The starting design was an 87-residue minibinder against a ribbon-helix-helix CopG domain-containing protein from Gammaproteobacteria.

Target: MATLPSSRGYSRDLERLQAAAARVQVTRNEAVRQVLAMYAAKPYPLSKRRLGGERDVRLAYLPLQRSVLEAVEQGAVNAGISTAEAVRQIIRDYVQGHLIRNQVRGSRHG

Starting binder: MLKITIKLTGNLNKNQADADIYVDDDKTAVAVIELYREGDEVEMDVDLYVNGRKAAGGTFTVSSDEDAVELVRRFAELAKRLVEAAQ

Structure prediction before any mutation:
Amino acid sequence: MATLPSSRGYSRDLERLQAAAARVQVTRNEAVRQVLAMYAAKPYPLSKRRLGGERDVRLAYLPLQRSVLEAVEQGAVNAGISTAEAVRQIIRDYVQGHLIRNQVRGSRHG
Amino acid sequence: MLKITIKLTGNLNKNQADADIYVDDDKTAVAVIELYREGDEVEMDVDLYVNGRKAAGGTFTVSSDEDAVELVRRFAELAKRLVEAAQ
Repeated sequence: MATLPSSRGYSRDLERLQAAAARVQVTRNEAVRQVLAMYAAKPYPLSKRRLGGERDVRLAYLPLQRSVLEAVEQGAVNAGISTAEAVRQIIRDYVQGHLIRNQVRGSRHG
Repeated sequence: MLKITIKLTGNLNKNQADADIYVDDDKTAVAVIELYREGDEVEMDVDLYVNGRKAAGGTFTVSSDEDAVELVRRFAELAKRLVEAAQ
């Protein structure tokens, strides 16, 4: 297990993720882990253009699989952005493009 | 002699900024620093990269904008030394 470093995100995105997490009875932190794991399973190029707006919410300490953290960090390095920005982009991509995919967790995927 | 470039985006007067540090005019940053206004203080989140991997990172709090600028300069020197050691 590894730990996601200190990061900040956007309240609007995290509220949408929280709502999706609640529908499947998982914590927001577990939803963040799952979204990052989806990225790690099928990485795609992240944007070197940072998201705009105020990063107004601090993400809590987040344990996750080392391989997932390494994939996110590599995506950040490849784009020339911080690991925190990579996380913000991955969450934004998920909540804007794939809200319906966030409804299923372990009980059906298992 | 390795060339250091520091690119600043954003504005601490608007509560956040980013500093990207490059060595030898590469398009890939070797350090990325996020800066946040916290009252009279500045919080700085630092990622340092060597050979395409995160080599170090941390969170620092300084008591003024001038101290934040100086710490960015010190991380730029550190990044330069790490790049030199990796060559």

The binder met the target with its beta strands. Its acidic D18, D20, E34, E38 and E43 formed salt bridges across target arginines R8, R50, R55, R58 and R88. Binder V32, D47 and Y49 sat against an uncharged stretch made up of target V77, I81, S82 and T83.

All structures and outcomes here came from computation, with no assay behind them. Each variant was built on the best design so far, the incumbent, and a swap was carried forward only if it improved on it.

## V32S

Binder V32, on strand 3, rested against target loop residues I81 and S82. The predicted binding call for V32S was no real change. Serine kept the S82 contact and hydrogen-bonded to target R50, which may have offset losing I81. Valine stayed.

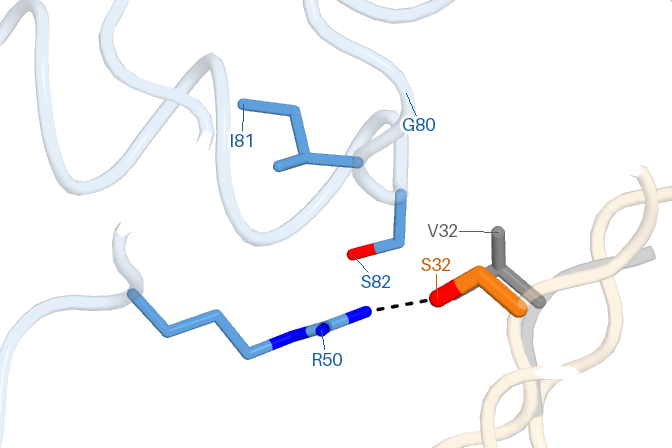
V32S beside target R50, G80, I81 and S82, with the old side chain gray, the new one orange and target residues blue. The close-ups each come from a single predicted structure, whose polar contacts are dashed; a bond that most other predictions lack is treated as absent in the text.

## Y36E

Binder Y36, also on strand 3, lay against target R8 and R55 and hydrogen-bonded to R55. The Y36E variant was predicted to lose a great deal of affinity. It could not be placed reliably on the target, which suggests that a favorable charge was no substitute for a ring lying against arginines.

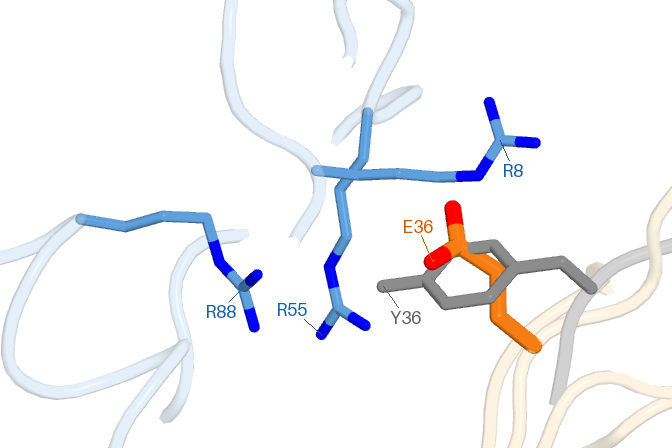
Y36E with target R8, R55 and R88.

## Y36K

Y36K gave the opposite charge to the same binder position, where tyrosine contacted target R8 and R55. With lysine in place, the modelled binder badly underperformed the incumbent. No dependable binding mode emerged. Repulsion may have contributed, but since glutamate also failed, the missing tyrosine was the simpler explanation.

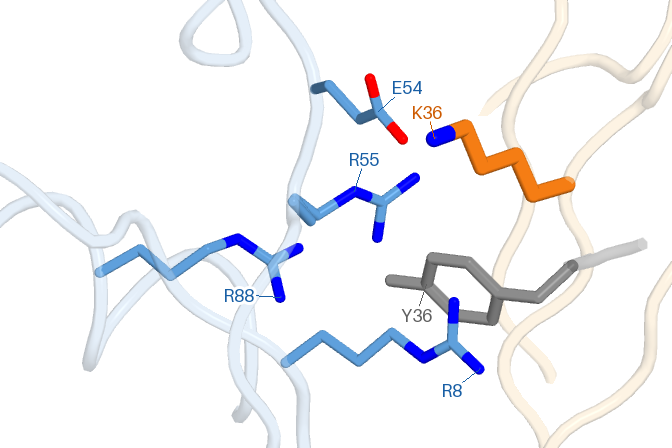
Y36K among target R8, E54, R55 and R88.

## E43L

Binder E43, on strand 4, formed salt bridges with target R8 and R58. The computed effect of E43L on binding was a large reduction. The variant's placement was uncertain, plausibly because leucine could pair with neither arginine.

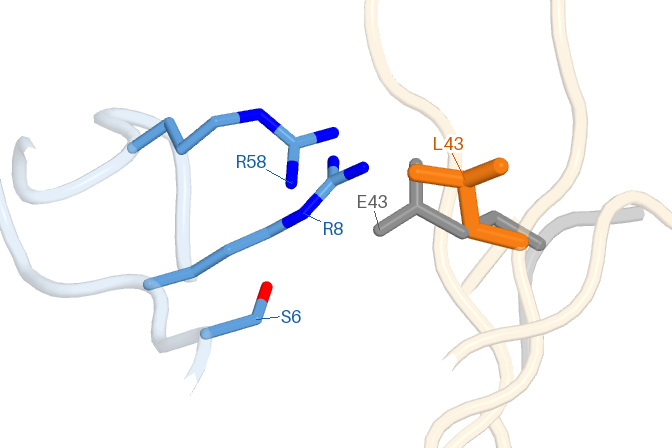
E43L laid onto the earlier design's pose, with target S6, R8 and R58.

## D18E

Binder D18, on strand 2, leaned on target R50 and paired with the charges of both R50 and R55. The predicted call for D18E was a large loss. No convincing complex was left to inspect. The charge was unchanged, so the extra methylene probably put the carboxylate out of position.

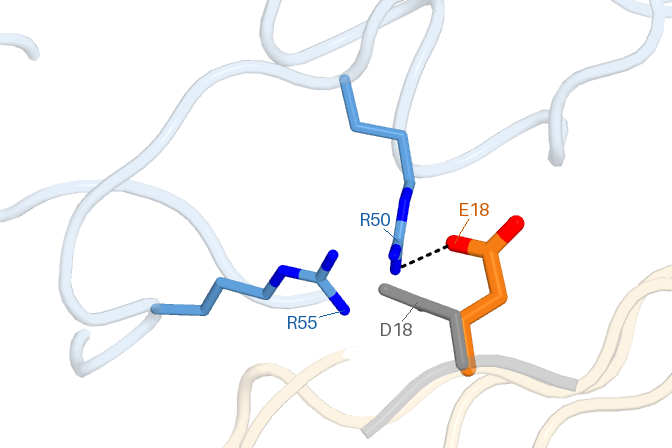
D18E with target R50 and R55.

## D18N

D18N kept the size of the aspartate bridging target R50 and R55 but removed its charge. This variant was expected to lose affinity. It too lacked a trustworthy pose. Together with D18E, it suggested that the site needed both the negative charge and the short reach.

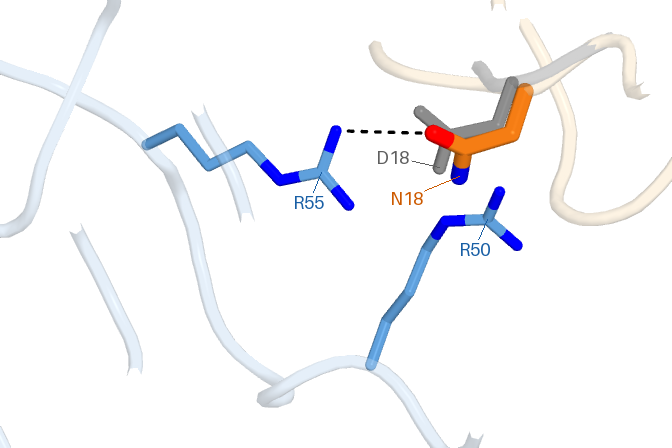
D18N beside target R50 and R55.

## D47E

Binder D47, on strand 4, hydrogen-bonded to the backbone of target T83. With D47E in place, the binder was predicted to outperform the incumbent, and it took over. Glutamate kept the backbone bond, added one to the T83 side chain and nestled against that residue. The longer reach apparently outweighed the loss of packing between binder E34 and target S82.

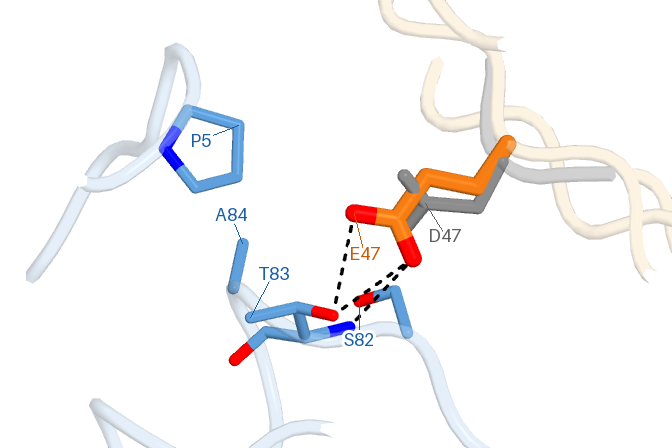
D47E with target P5, S82, T83 and A84.

## Y36D

Y36D put a short acid in place of the ring lying against target R8 and R55. Judged against the new incumbent, the modelled effect on binding was a large reduction. Once more the binder found no reliable seat, consistent with a need for the tyrosine's packing and hydrogen bond.

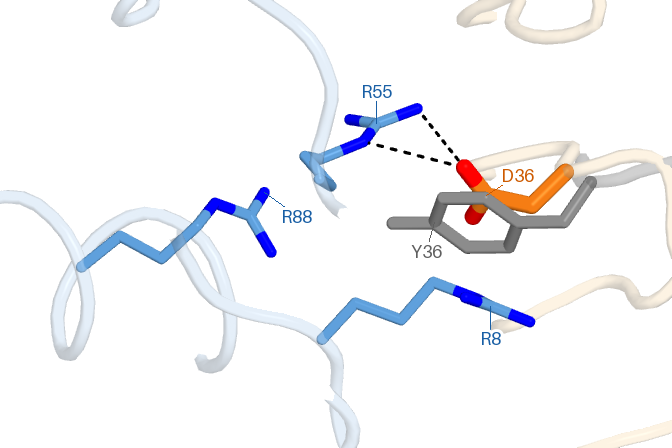
Y36D with target R8, R55 and R88.

## E43F

E43F swapped the glutamate linking target R8 and R58 for an aromatic ring. The computed binding call was a loss. Phenylalanine made no lasting contact, and target R55 also lost its contacts with binder Q16 and its hydrogen bond to binder Y36. As with leucine, the missing salt bridges were the likely cause.

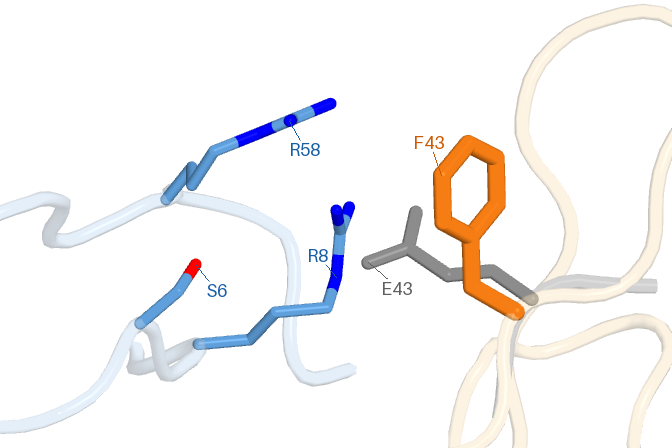
E43F near target S6, R8 and R58.

## V32F

In the incumbent, binder V32 touched only target S82. The V32F variant was predicted to gain a great deal of affinity, and it became the incumbent. The ring spread across target G80, I81 and S82, probably covering loop surface that valine and serine were too small to reach. Binder E47 gained a bond to the backbone of target A84, while the bonds from binder E34 and E47 to the side chains of target S82 and T83 dropped out.

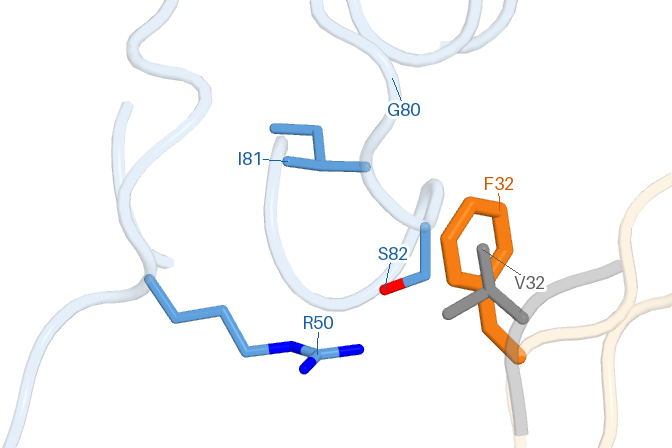
V32F with target R50, G80, I81 and S82.

## E34D+Y36D

This pair shortened binder E34, which formed salt bridges with target R55 and R88, and removed the Y36 ring from target R8 and R55. With both swaps in place, the modelled binder fell far short of the incumbent. Its position on the target was unresolved. Y36D had already done heavy damage alone, so E34D could not be judged.

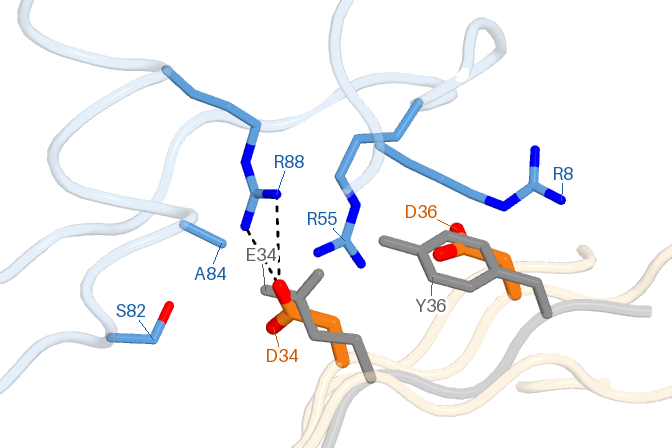
E34D+Y36D with target R8, R55, S82, A84 and R88.

## E47D

E47D restored the original aspartate where glutamate had rested on target S82 and T83 and bonded to the backbones of T83 and A84. The predicted effect on binding was a large reduction. Aspartate held only the T83 backbone bond, and a recovered bond from binder E34 to target S82 did not compensate. Reach again seemed to matter.

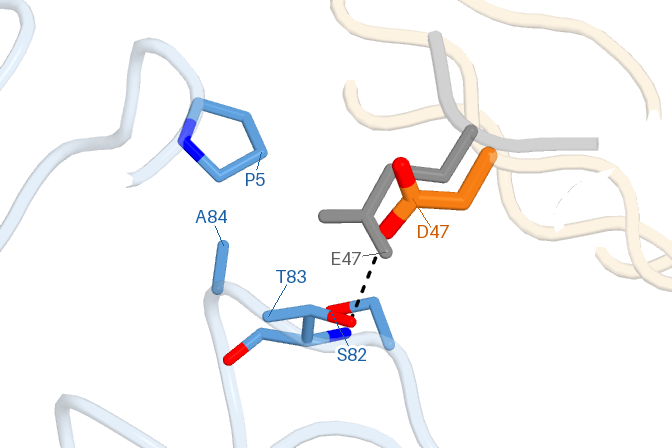
E47D beside target P5, S82, T83 and A84.

## F32L

F32L put a smaller hydrophobic group where the ring had covered target G80, I81 and S82. The modelled binding call was a loss. Leucine kept I81 and S82 but missed G80, supporting the idea that broad loop coverage counted. Several hydrogen bonds rearranged too, and a new salt bridge from binder K54 to target E73 was not enough to rescue it.

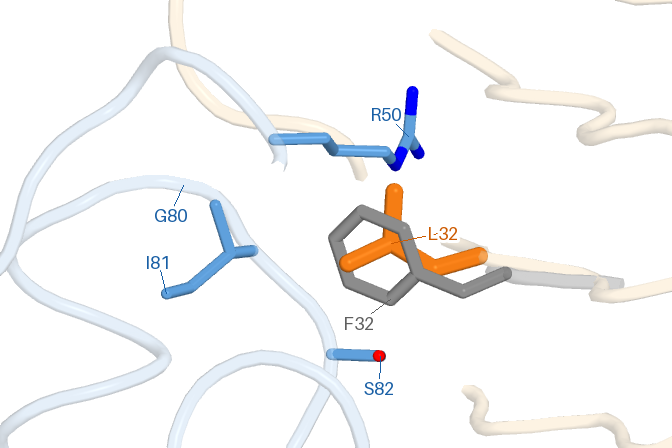
F32L with target R50, G80, I81 and S82.

## Y49R

Binder Y49, on strand 4, lay against target helix residue V77 and by now hydrogen-bonded to T83. The Y49R variant was predicted to gain affinity and was carried forward. Arginine kept the V77 contact and bonded to the backbone of target I81, perhaps a good fit for a long aliphatic stem ending in hydrogen-bond donors. Binder E34 and E47 also regained their bonds to the target S82 and T83 side chains, though E47 lost its packing and its bond to target A84.

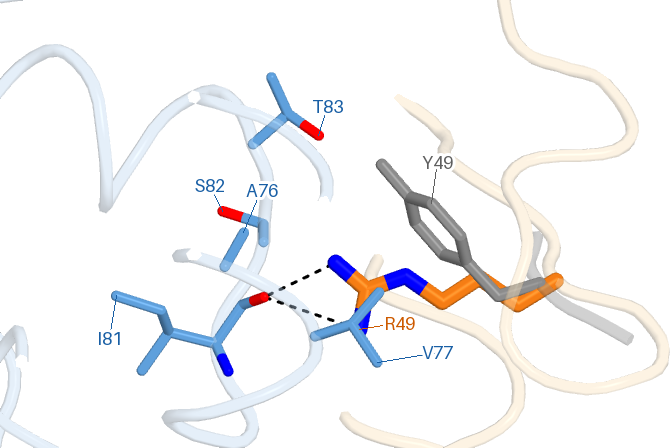
Y49R with target A76, V77, I81, S82 and T83.

## A29P

Binder A29, on strand 3, had no consistent contact with the target. With A29P in place, the binder roughly matched the incumbent in the prediction. Proline only grazed target G80, presumably too lightly to matter, and alanine stayed.

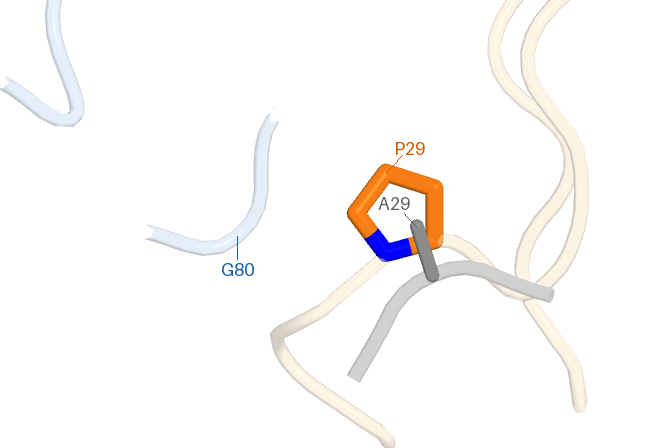
A29P near target G80.

## K54R

Binder K54, on strand 5, just brushed target P5 and E73. The computed effect of K54R on binding was about neutral. Arginine settled more firmly on P5, but that peripheral contact seemed to be worth little, and the swap was not kept.

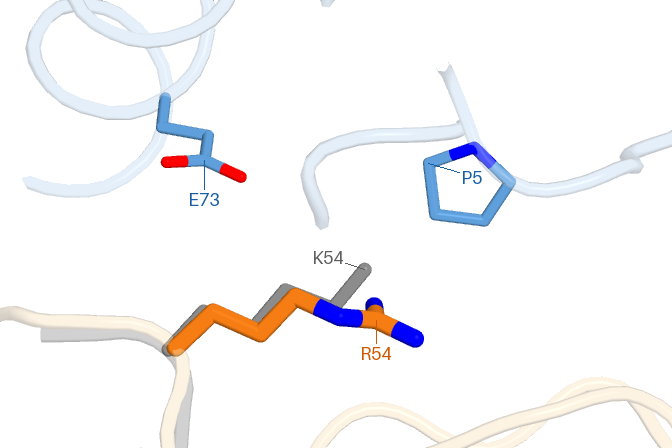
K54R with target P5 and E73.

## T59D

Binder T59, also on strand 5, made glancing contact with target S6 and R58. The predicted call for T59D was a loss. Aspartate only skimmed target S6 and Y61, and a salt bridge from binder D45 to target R58 disappeared. The added acid may have disturbed an existing pair without making its own.

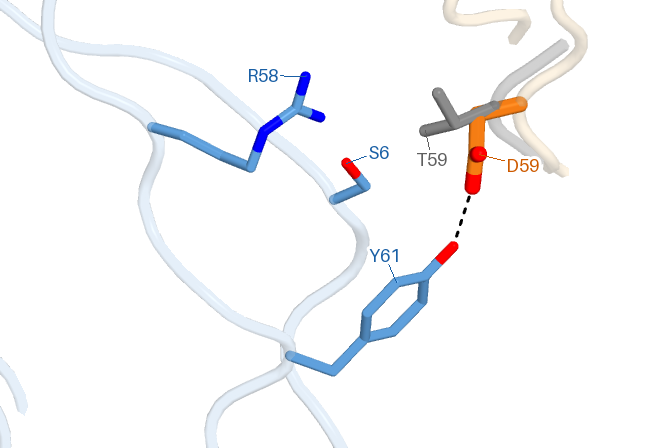
T59D with target S6, R58 and Y61.

## Q16Y

Binder Q16, on strand 2, hydrogen-bonded to the target loop backbone at G53 and R55. The Q16Y variant was expected to lose affinity. Tyrosine kept the G53 bond and lay against target E54 and R55, but the R55 backbone bond went, as did the bridge from binder D45 to target R58. The extra packing apparently did not repay those polar contacts.

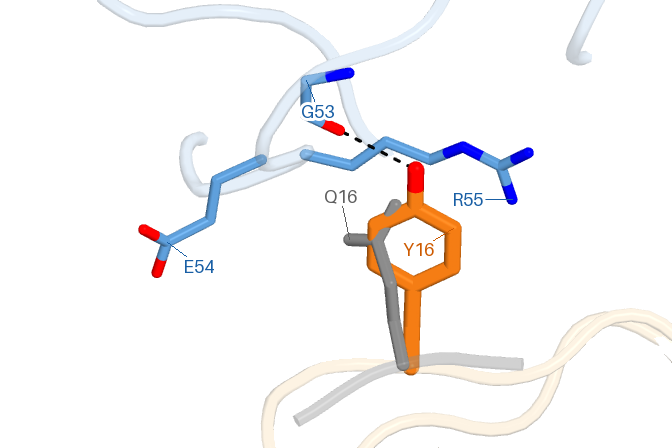
Q16Y beside target G53, E54 and R55.

## N15H+F60Y

Binder N15, on strand 2, scarcely reached target E54, while F60, on strand 5, had no stable target contact. With N15H+F60Y in place, the binder was predicted to outperform the incumbent, and both swaps were kept. Histidine pressed against E54, Y60 still made no regular contact, and binder E47 regained its packing against target T83. Only the histidine engaged the target, but neither swap was tried alone, so the credit could not be divided.

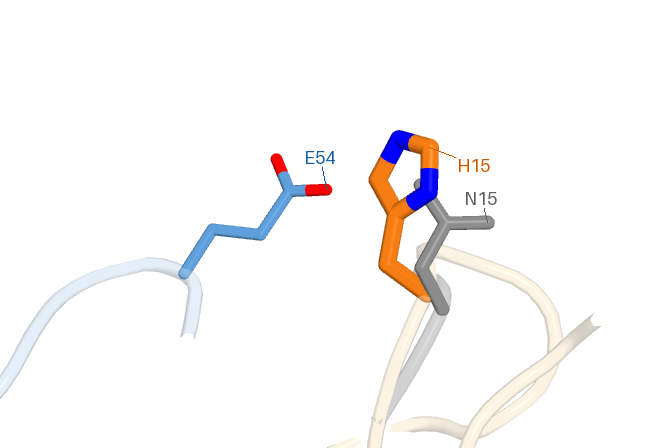
N15H with target E54.

## What the predictions favor

The best design carried N15H+V32F+D47E+Y49R+F60Y. It was predicted to bind far better than the start, with a confidently modelled interface.

Final binder: MLKITIKLTGNLNKHQADADIYVDDDKTAVAFIELYREGDEVEMDVELRVNGRKAAGGTYTVSSDEDAVELVRRFAELAKRLVEAAQ

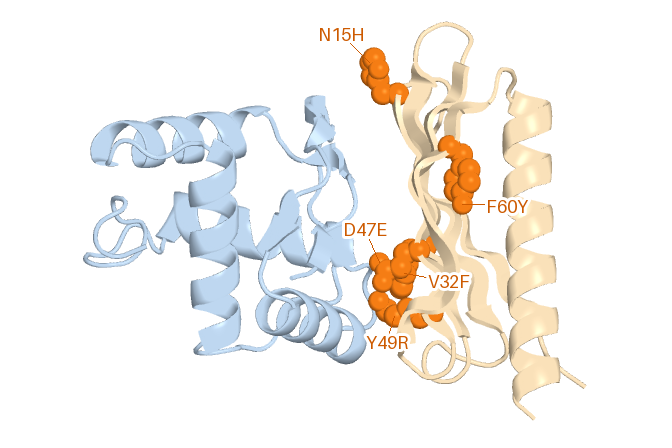
The whole final complex, with the target pale blue, the binder pale orange and side chains that differ from the start as orange spheres.

The predictions favor an acidic sheet facing the target's arginines. On the binder, that means a short acid at 18, glutamate rather than a hydrophobe at 43, and tyrosine at 36 against target R8 and R55. Binder D20, E34, E38 and D45 supplied further salt bridges, though none was tested alone. Glutamine at 16 suited the target backbone at G53 and R55 better than tyrosine did.

The gains traceable to single swaps all came along target V77 to A84. There the predictions favor a broad ring at binder 32 to cover the loop, glutamate at 47 to reach target T83, and arginine at 49 to span target V77 and the I81 backbone. They argue against shrinking F32 or E47, putting a charge at 36, lengthening or neutralizing D18, and adding an acid at 59. Even on this arginine-rich surface, negative charge appeared to pay only where the geometry fit.